# Mutating a minibinder against an archaeal HIT family protein

The target was a HIT family protein from Archaea.

Target sequence: MGEPTIFEQIAAGDIPARIVYETDTVLAFLDANPLAPGHTLVVPKEAHERLRDLPDDVATDLWAAVDELTPRVEDAVDADALTVGVNDGEAAGQEVPHVHVHLVPRFDGDGGGPIHAVAGSRPDLSDEELDDIEERIET

Starting minibinder: SEEAERMRKHLRMALGDAGLSPEQAVQYIFQMFPPDHEFGRLARRLKAEGKSADEIIQALRELARANQ

In silico complex, binder last:
């Protein structure tokens, strides 16, 4: 019932984008303000705000598209590596309420940091806290 | 410059040409303008202050007029 997201409008052809991959369920296009040459967004065509909201078949299609696209993007711009990531939730910096996977080409000497630098500080967790967390995730 | 022309085109899309609702226009701005660009910075600040999409878009229109 809600109005379409901007990514749904791109998928419908109502907003122009440089599309590099398209199936019935998935679309990929170049980021309009790329962090690196070849910076690509991979999205389900139907809006789901969070990864946990994806139907199983859509999630399967999304990650299959990522798997196919990573070597294509890397090769297309002669990247040395890729950073693949999702800002899943407002606290992680999600600004459009529609799942989108970033494929960010990386180059030797580009000055960028690794994924483990995204959080502000590391927790000091006891063995007991780790055991509790492990048990809660397993359920 | 090419960047300036591209950004003016994005503003026209967000603020009128594509027929976007205020909420859609804010999403478009977030996608097309990074946080270090004056339009991206303003939109994000106002969103964090709890402004409505209508208020954000109005402020962006005022900034666009001031830049002309």
């Amino acid at each position: 019932m809600g109005e379409p997201t901007i990514f749904e409008q791109i998928a419908a052809g109502d907003i122009p984008a440089r599309i590099v991959y398209e199936t019935d369920t998935v679309l990929a296009f170049l980021d309009a303000n790329p962090l690196a040459p070849g910076h690509t967004l991979v999205v389900p065509k139907e809006a789901h705000e969070r990864l946990r909201d994806l139907p199983d078949d859509v999630a399967t299609d999304l990650w299959a598209a990522v798997d196919e696209l990573t070597p294509r993007v890397e090769d297309a711009v002669d990247a040395d590596a890729l950073t693949v990531g999702v800002n899943d939730g407002e606290a992680a910096g999600q600004e459009v309420p529609h799942v989108h996977v970033h494929l960010v080409p990386r180059f030797d000497g580009d000055g960028g940091g690794p994924i483990h630098a995204v959080a502000g500080s590391r927790p000091d967790l006891s063995d007991e806290e780790l055991d509790d967390i492990e048990e809660r995730i397993e359920t | 410059s090419e960047e300036a022309e591209r950004m003016r085109k994005h503003l026209r899309m967000a603020l009128g040409d594509a027929g976007l609702s205020p909420e859609q226009a804010v999403q478009y701005i977030f996608q097309m303008f990074p946080p270090d660009h004056e339009f991206g910075r303003l939109a994000r600040r106002l969103k964090a202050e709890g402004k409505s999409a209508d208020e954000i878009i109005q402020a962006l229109r005022e900034l666009a007029r001031a830049n002309q």

None of these binders was made or assayed, so every structure and outcome described here is a prediction.

## E23T + Q31M

The first variant, E23T + Q31M, scored far above the starting design. Both positions lay on the binder's second helix. Glu23 had placed a negative charge beside the target's Glu3, whereas neutral threonine merely brushed it, probably relieving a repulsion. Gln31 had rested against target Phe7 alone, while methionine, flexible and nonpolar, also reached Ile6 and Ile10. Either mutation could have driven the gain, and the pair became the template for further changes.

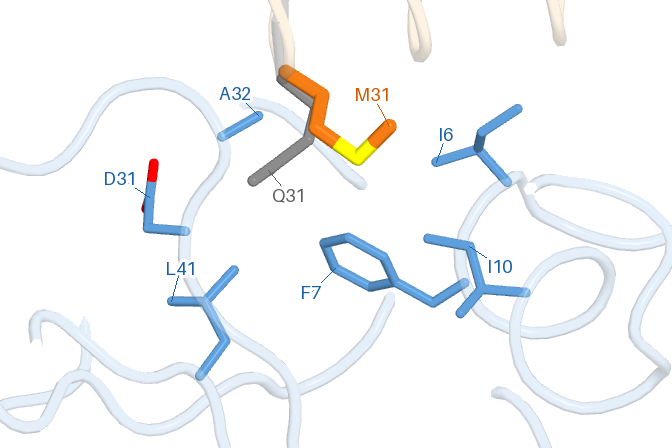
Q31M, with the old side chain in gray, the new in orange, and target residues including Ile6, Phe7 and Ile10 in blue. Each close-up shows one of several predicted models, with close polar atoms joined by dashes; only those that persist from model to model count as bonds in the text.

## R44L

R44L brought a large predicted loss. From the binder's third helix, Arg44 had lain against target Glu95 and formed a salt bridge with it. Leucine had no charge to offer, a likely reason why this variant could not be placed reliably on the target. Arginine stayed.

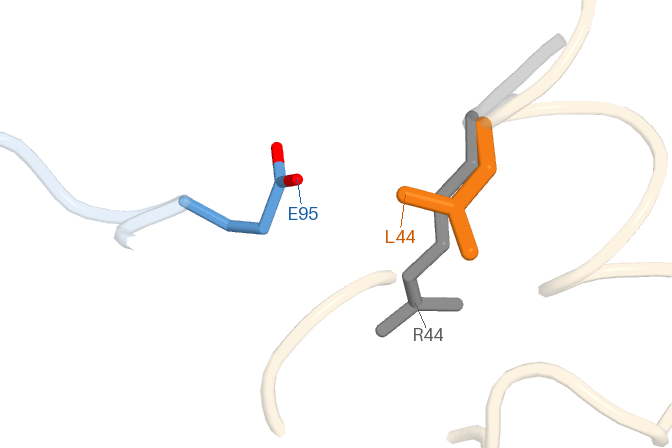
R44L beside target Glu95.

## L20W + M32F

With L20W + M32F, the binder ranked worse than the template, and neither mutation was kept. Loop residue Leu20 had touched target Ile6, but tryptophan met Gln9 and Ile15 instead. Binder Phe32 preserved methionine's contact with target Ala32 while losing a backbone hydrogen bond to Asn33. Either ring may have been too bulky for its site.

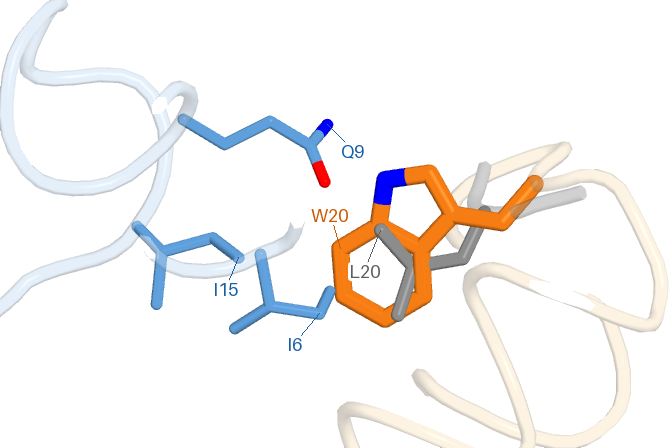
L20W with target Ile6, Gln9 and Ile15.

## M32T

M32T outperformed the template in silico and took its place. On the second helix, Met32 had leaned on target Ala32 and bonded through its backbone to Asn33, yet threonine only grazed the two. A shorter side chain may have been easier to accommodate, but the contacts did not explain the gain.

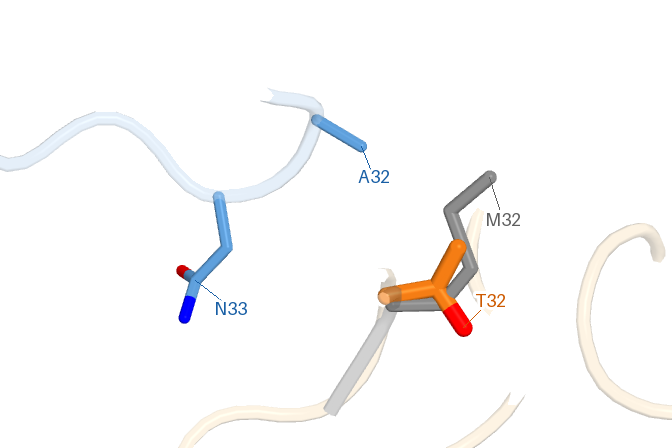
M32T next to target Ala32 and Asn33.

## R65E

R65E scored about level with the template and was not adopted. Neither arginine nor glutamate made lasting contact with the target from this spot on the fourth helix, which probably explains why even a charge reversal mattered so little.

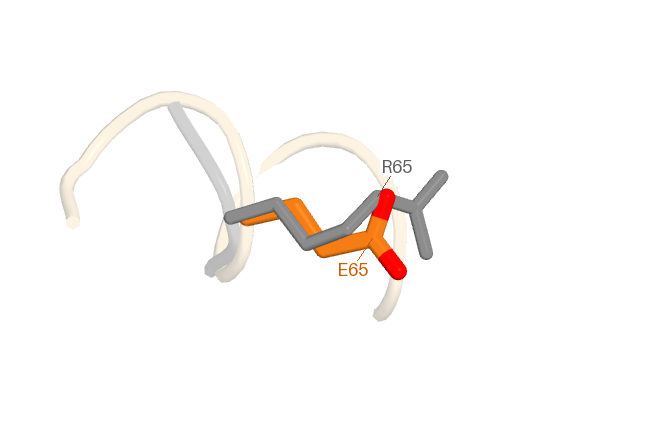
R65E, with no target residue near enough to draw.

## D17E

The ranking was essentially unchanged by D17E. This mutation lengthened an acidic side chain in a binder loop by one carbon, but neither version engaged the target steadily. The template kept Asp17.

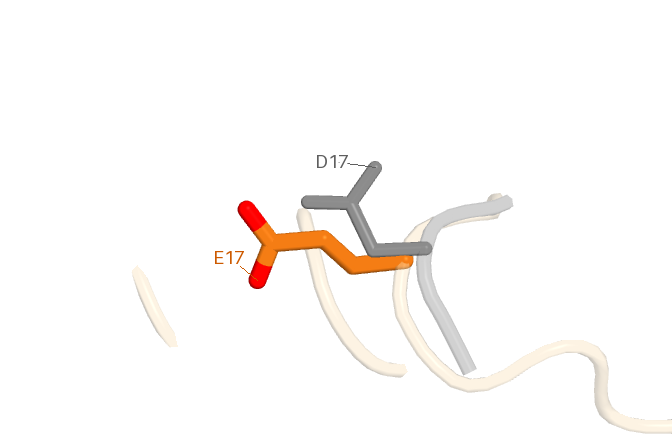
D17E, with no target residue in close range.

## Y28M + F30L

Y28M + F30L was far inferior by the score and was dropped. On the second helix, Tyr28 had covered target Ile6 and Ile15, and Phe30 had lain against Glu95. With both rings gone, no dependable binding arrangement emerged. Broad aromatic faces may have supplied packing that methionine and leucine could not, although the blame could not be divided between them.

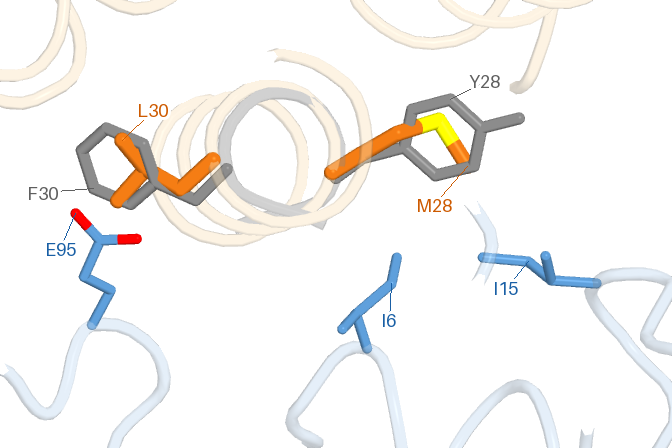
Y28M + F30L with target Ile6, Ile15 and Glu95.

## M31G

M31G ranked far worse, so methionine remained. Binder Met31 had nestled among target Ile6, Phe7 and Ile10, and with glycine the binder's position became uncertain. Removing the side chain presumably left that hydrophobic patch uncovered. Glycine also tends to destabilize helices, so the cost may have extended to the binder's fold.

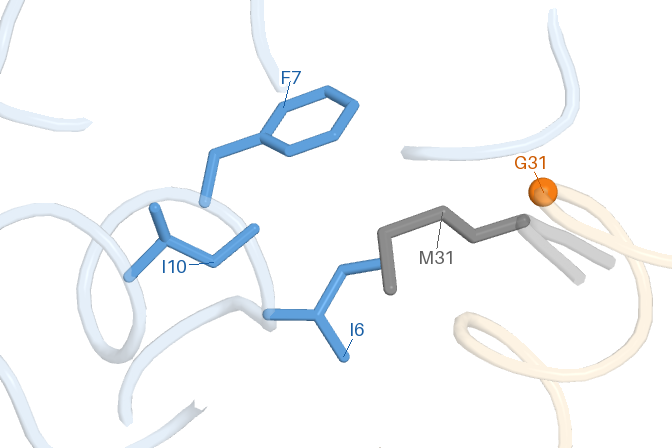
M31G facing target Ile6, Phe7 and Ile10.

## Q27W

A large predicted loss followed Q27W, which was set aside. From the second helix, Gln27 had hydrogen-bonded to the backbone of target Ile6 while fitting against Ile6, Val96 and Pro97. Tryptophan kept those neighbors and added Thr5, but the hydrogen bond disappeared. Extra surface apparently did not replace a well-placed polar interaction.

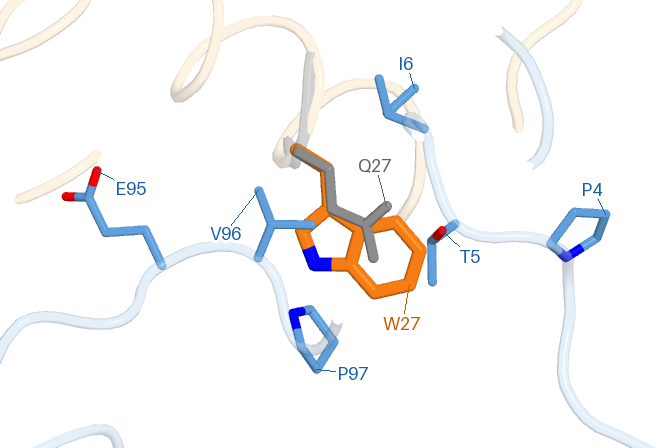
Q27W among target residues including Thr5, Ile6, Val96 and Pro97.

## R44L + K47R

R44L + K47R, both on the third helix, scored far below the template and went no further. Leu44 still touched target Glu95, but without the salt bridge. Binder Lys47 had skimmed target Glu90, and arginine there only skimmed Glu95. A positive charge one helical turn away thus seemed to be no substitute for Arg44.

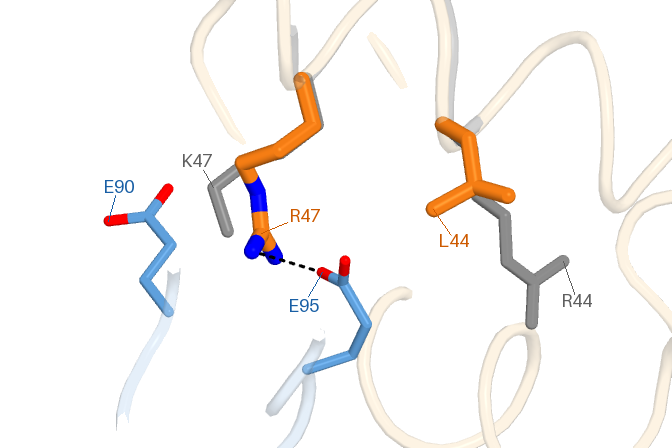
R44L + K47R with target Glu90 and Glu95.

## T23R + P34Q

The variant T23R + P34Q underperformed badly in silico and was discarded. Binder Thr23 had made glancing contact with target Glu3, and Pro34, in the loop after the second helix, had sat against target Asn33. Arginine near a glutamate might have looked attractive, but the modelled complex was too uncertain to show any pairing. Losing proline's rigidity could have loosened the loop, though neither mutation was tried alone.

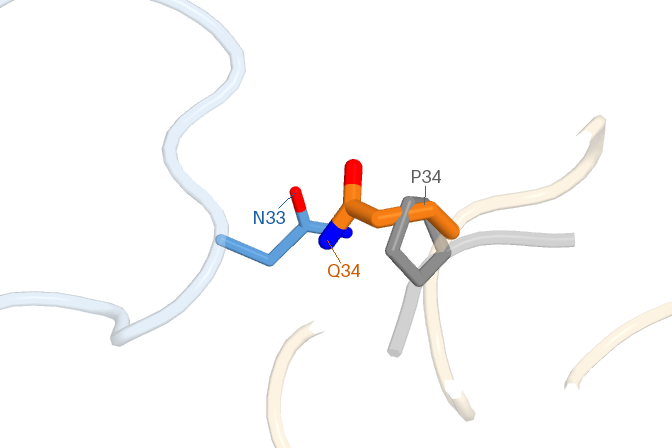
P34Q near target Asn33, with the variant laid onto the template's pose.

## Q27Y + F33H

Q27Y + F33H ranked far worse and left the template as it was. Binder Gln27 had bonded to the backbone of target Ile6, whereas the binder's loop residue Phe33 had scarcely reached target Asn33. The variant found no trustworthy placement. Given Q27W, losing glutamine was the likelier cause, but histidine may have contributed.

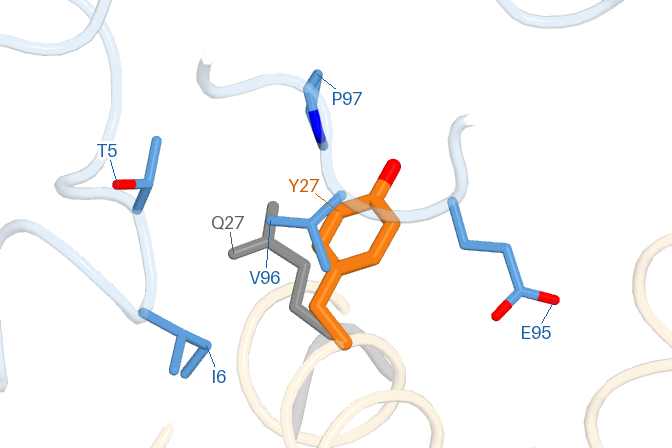
Q27Y with target Thr5, Ile6, Glu95, Val96 and Pro97.

## F30R + M31L

For F30R + M31L the predicted loss was large, and both were rejected. The template had set Phe30 against target Glu95 and Met31 against Ile6, Phe7 and Ile10, but the variant's contacts could not be assigned with confidence. Arginine may have been a poor replacement for the ring despite its complementary charge, or branched leucine may have lacked methionine's reach.

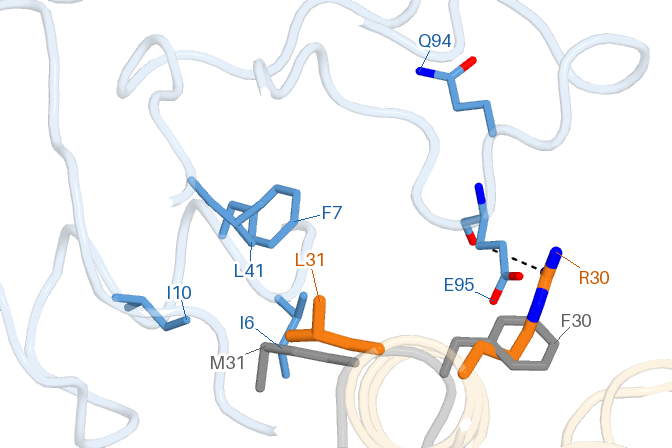
F30R + M31L with target residues including Ile6, Phe7, Ile10 and Glu95.

## H10R + T23Y

H10R + T23Y was superior by the score and became the template. On the first helix, His10 had made no consistent contact, while the longer arginine hydrogen-bonded to target Asn33 and the backbone of target Ala32. Tyrosine turned Thr23's light touch on target Glu3 into packing against both Glu3 and Pro97.

Elsewhere, binder Gln24 settled against target Gln9, and binder Met31 and Thr32 gained backbone hydrogen bonds to Asn33. The interface seemed to have seated more closely, though neither mutation could be credited separately.

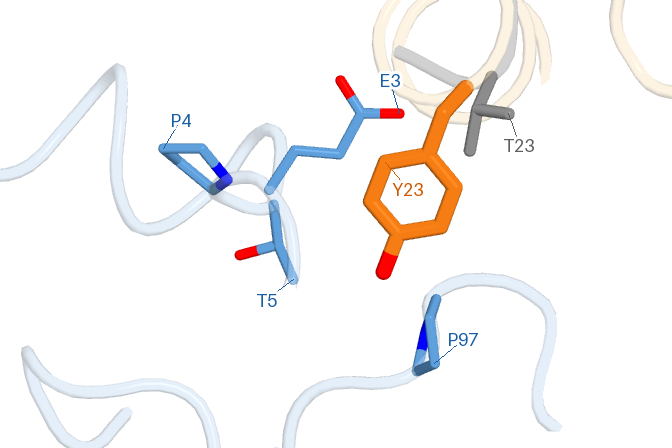
T23Y with target Glu3, Pro4, Thr5 and Pro97.

## Q24A + T32E

Q24A + T32E scored below this template and was not retained. On the second helix, Gln24 had bonded to the backbone of target Pro4 and rested on Gln9, whereas alanine only brushed Pro4, Ile6 and Gln9. Binder Glu32 kept the backbone bond to target Asn33, and Tyr23 picked up contact with target Thr5. Glutamine's lost interactions offered the simplest explanation, but the new negative charge could also have mattered.

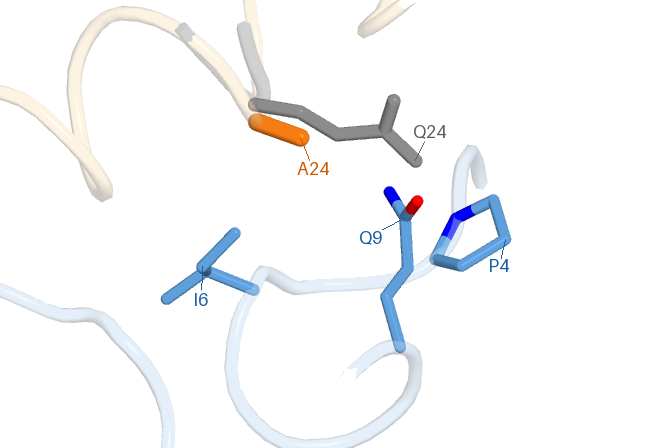
Q24A beside target Pro4, Ile6 and Gln9.

## Q27M

Q27M fell far below the template in score, and glutamine stayed. Methionine touched the same target residues, Thr5, Ile6, Val96 and Pro97, but made no hydrogen bond to the Ile6 backbone. Binder Tyr23 also lost its packing against Pro97. Because methionine is close to glutamine in size, this suggested that the site depended on the amide, which tryptophan and tyrosine had lacked too.

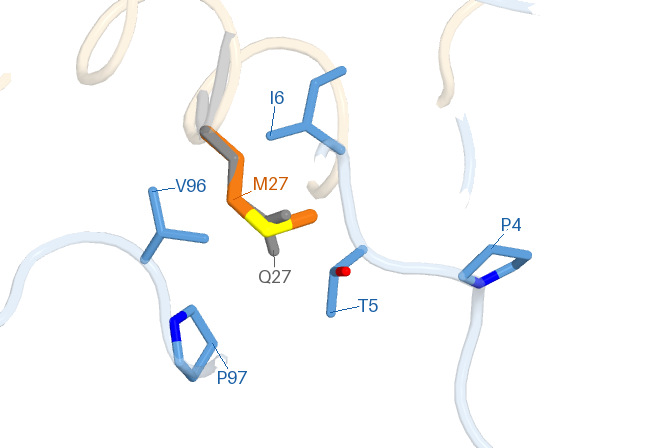
Q27M with target Pro4, Thr5, Ile6, Val96 and Pro97.

## H10R + E23Y + Q31M + M32T

The best design overall came from the H10R + T23Y variant and differed from the start by H10R + E23Y + Q31M + M32T. It ranked far better than the starting minibinder, and its interface was predicted with confidence.

Final sequence: SEEAERMRKRLRMALGDAGLSPYQAVQYIFMTFPPDHEFGRLARRLKAEGKSADEIIQALRELARANQ

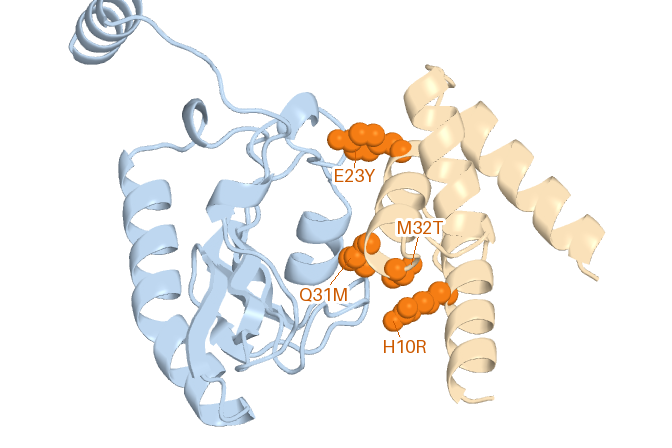
The whole final complex, with the target in pale blue, the binder in pale orange and the side chains that differ from the start as orange spheres.

The predictions favored a binder whose second helix covered the target's hydrophobic patch. A long, flexible nonpolar residue, Met31, reached target Ile6, Phe7 and Ile10, while Tyr28 and the nearby Leu20 covered Ile6 and Ile15. Around these lay specific polar partners: the amide of Gln27 for the target's Ile6 backbone, that of Gln24 for its Pro4 backbone, Ser21 for its Glu3, and positive Arg44, alongside aromatic Phe30, for its Glu95. Single mutations made the case strongest for Gln27, Met31 and Arg44.

Near target Asn33, the predictions preferred a small threonine at binder position 32. Paired mutations gave less direct support for a long hydrogen-bond donor at position 10, proline at 34 and, facing target Glu3, an uncharged residue such as tyrosine at 23.

The changes to avoid, by these predictions, were trading the Gln27 hydrogen bond for nonpolar bulk, removing the charge of Arg44 and stripping the side chain from Met31. More tentatively, they argued against an acid beside target Glu3, large rings at both binder positions 20 and 32, and losing the rings at 28 and 30 together.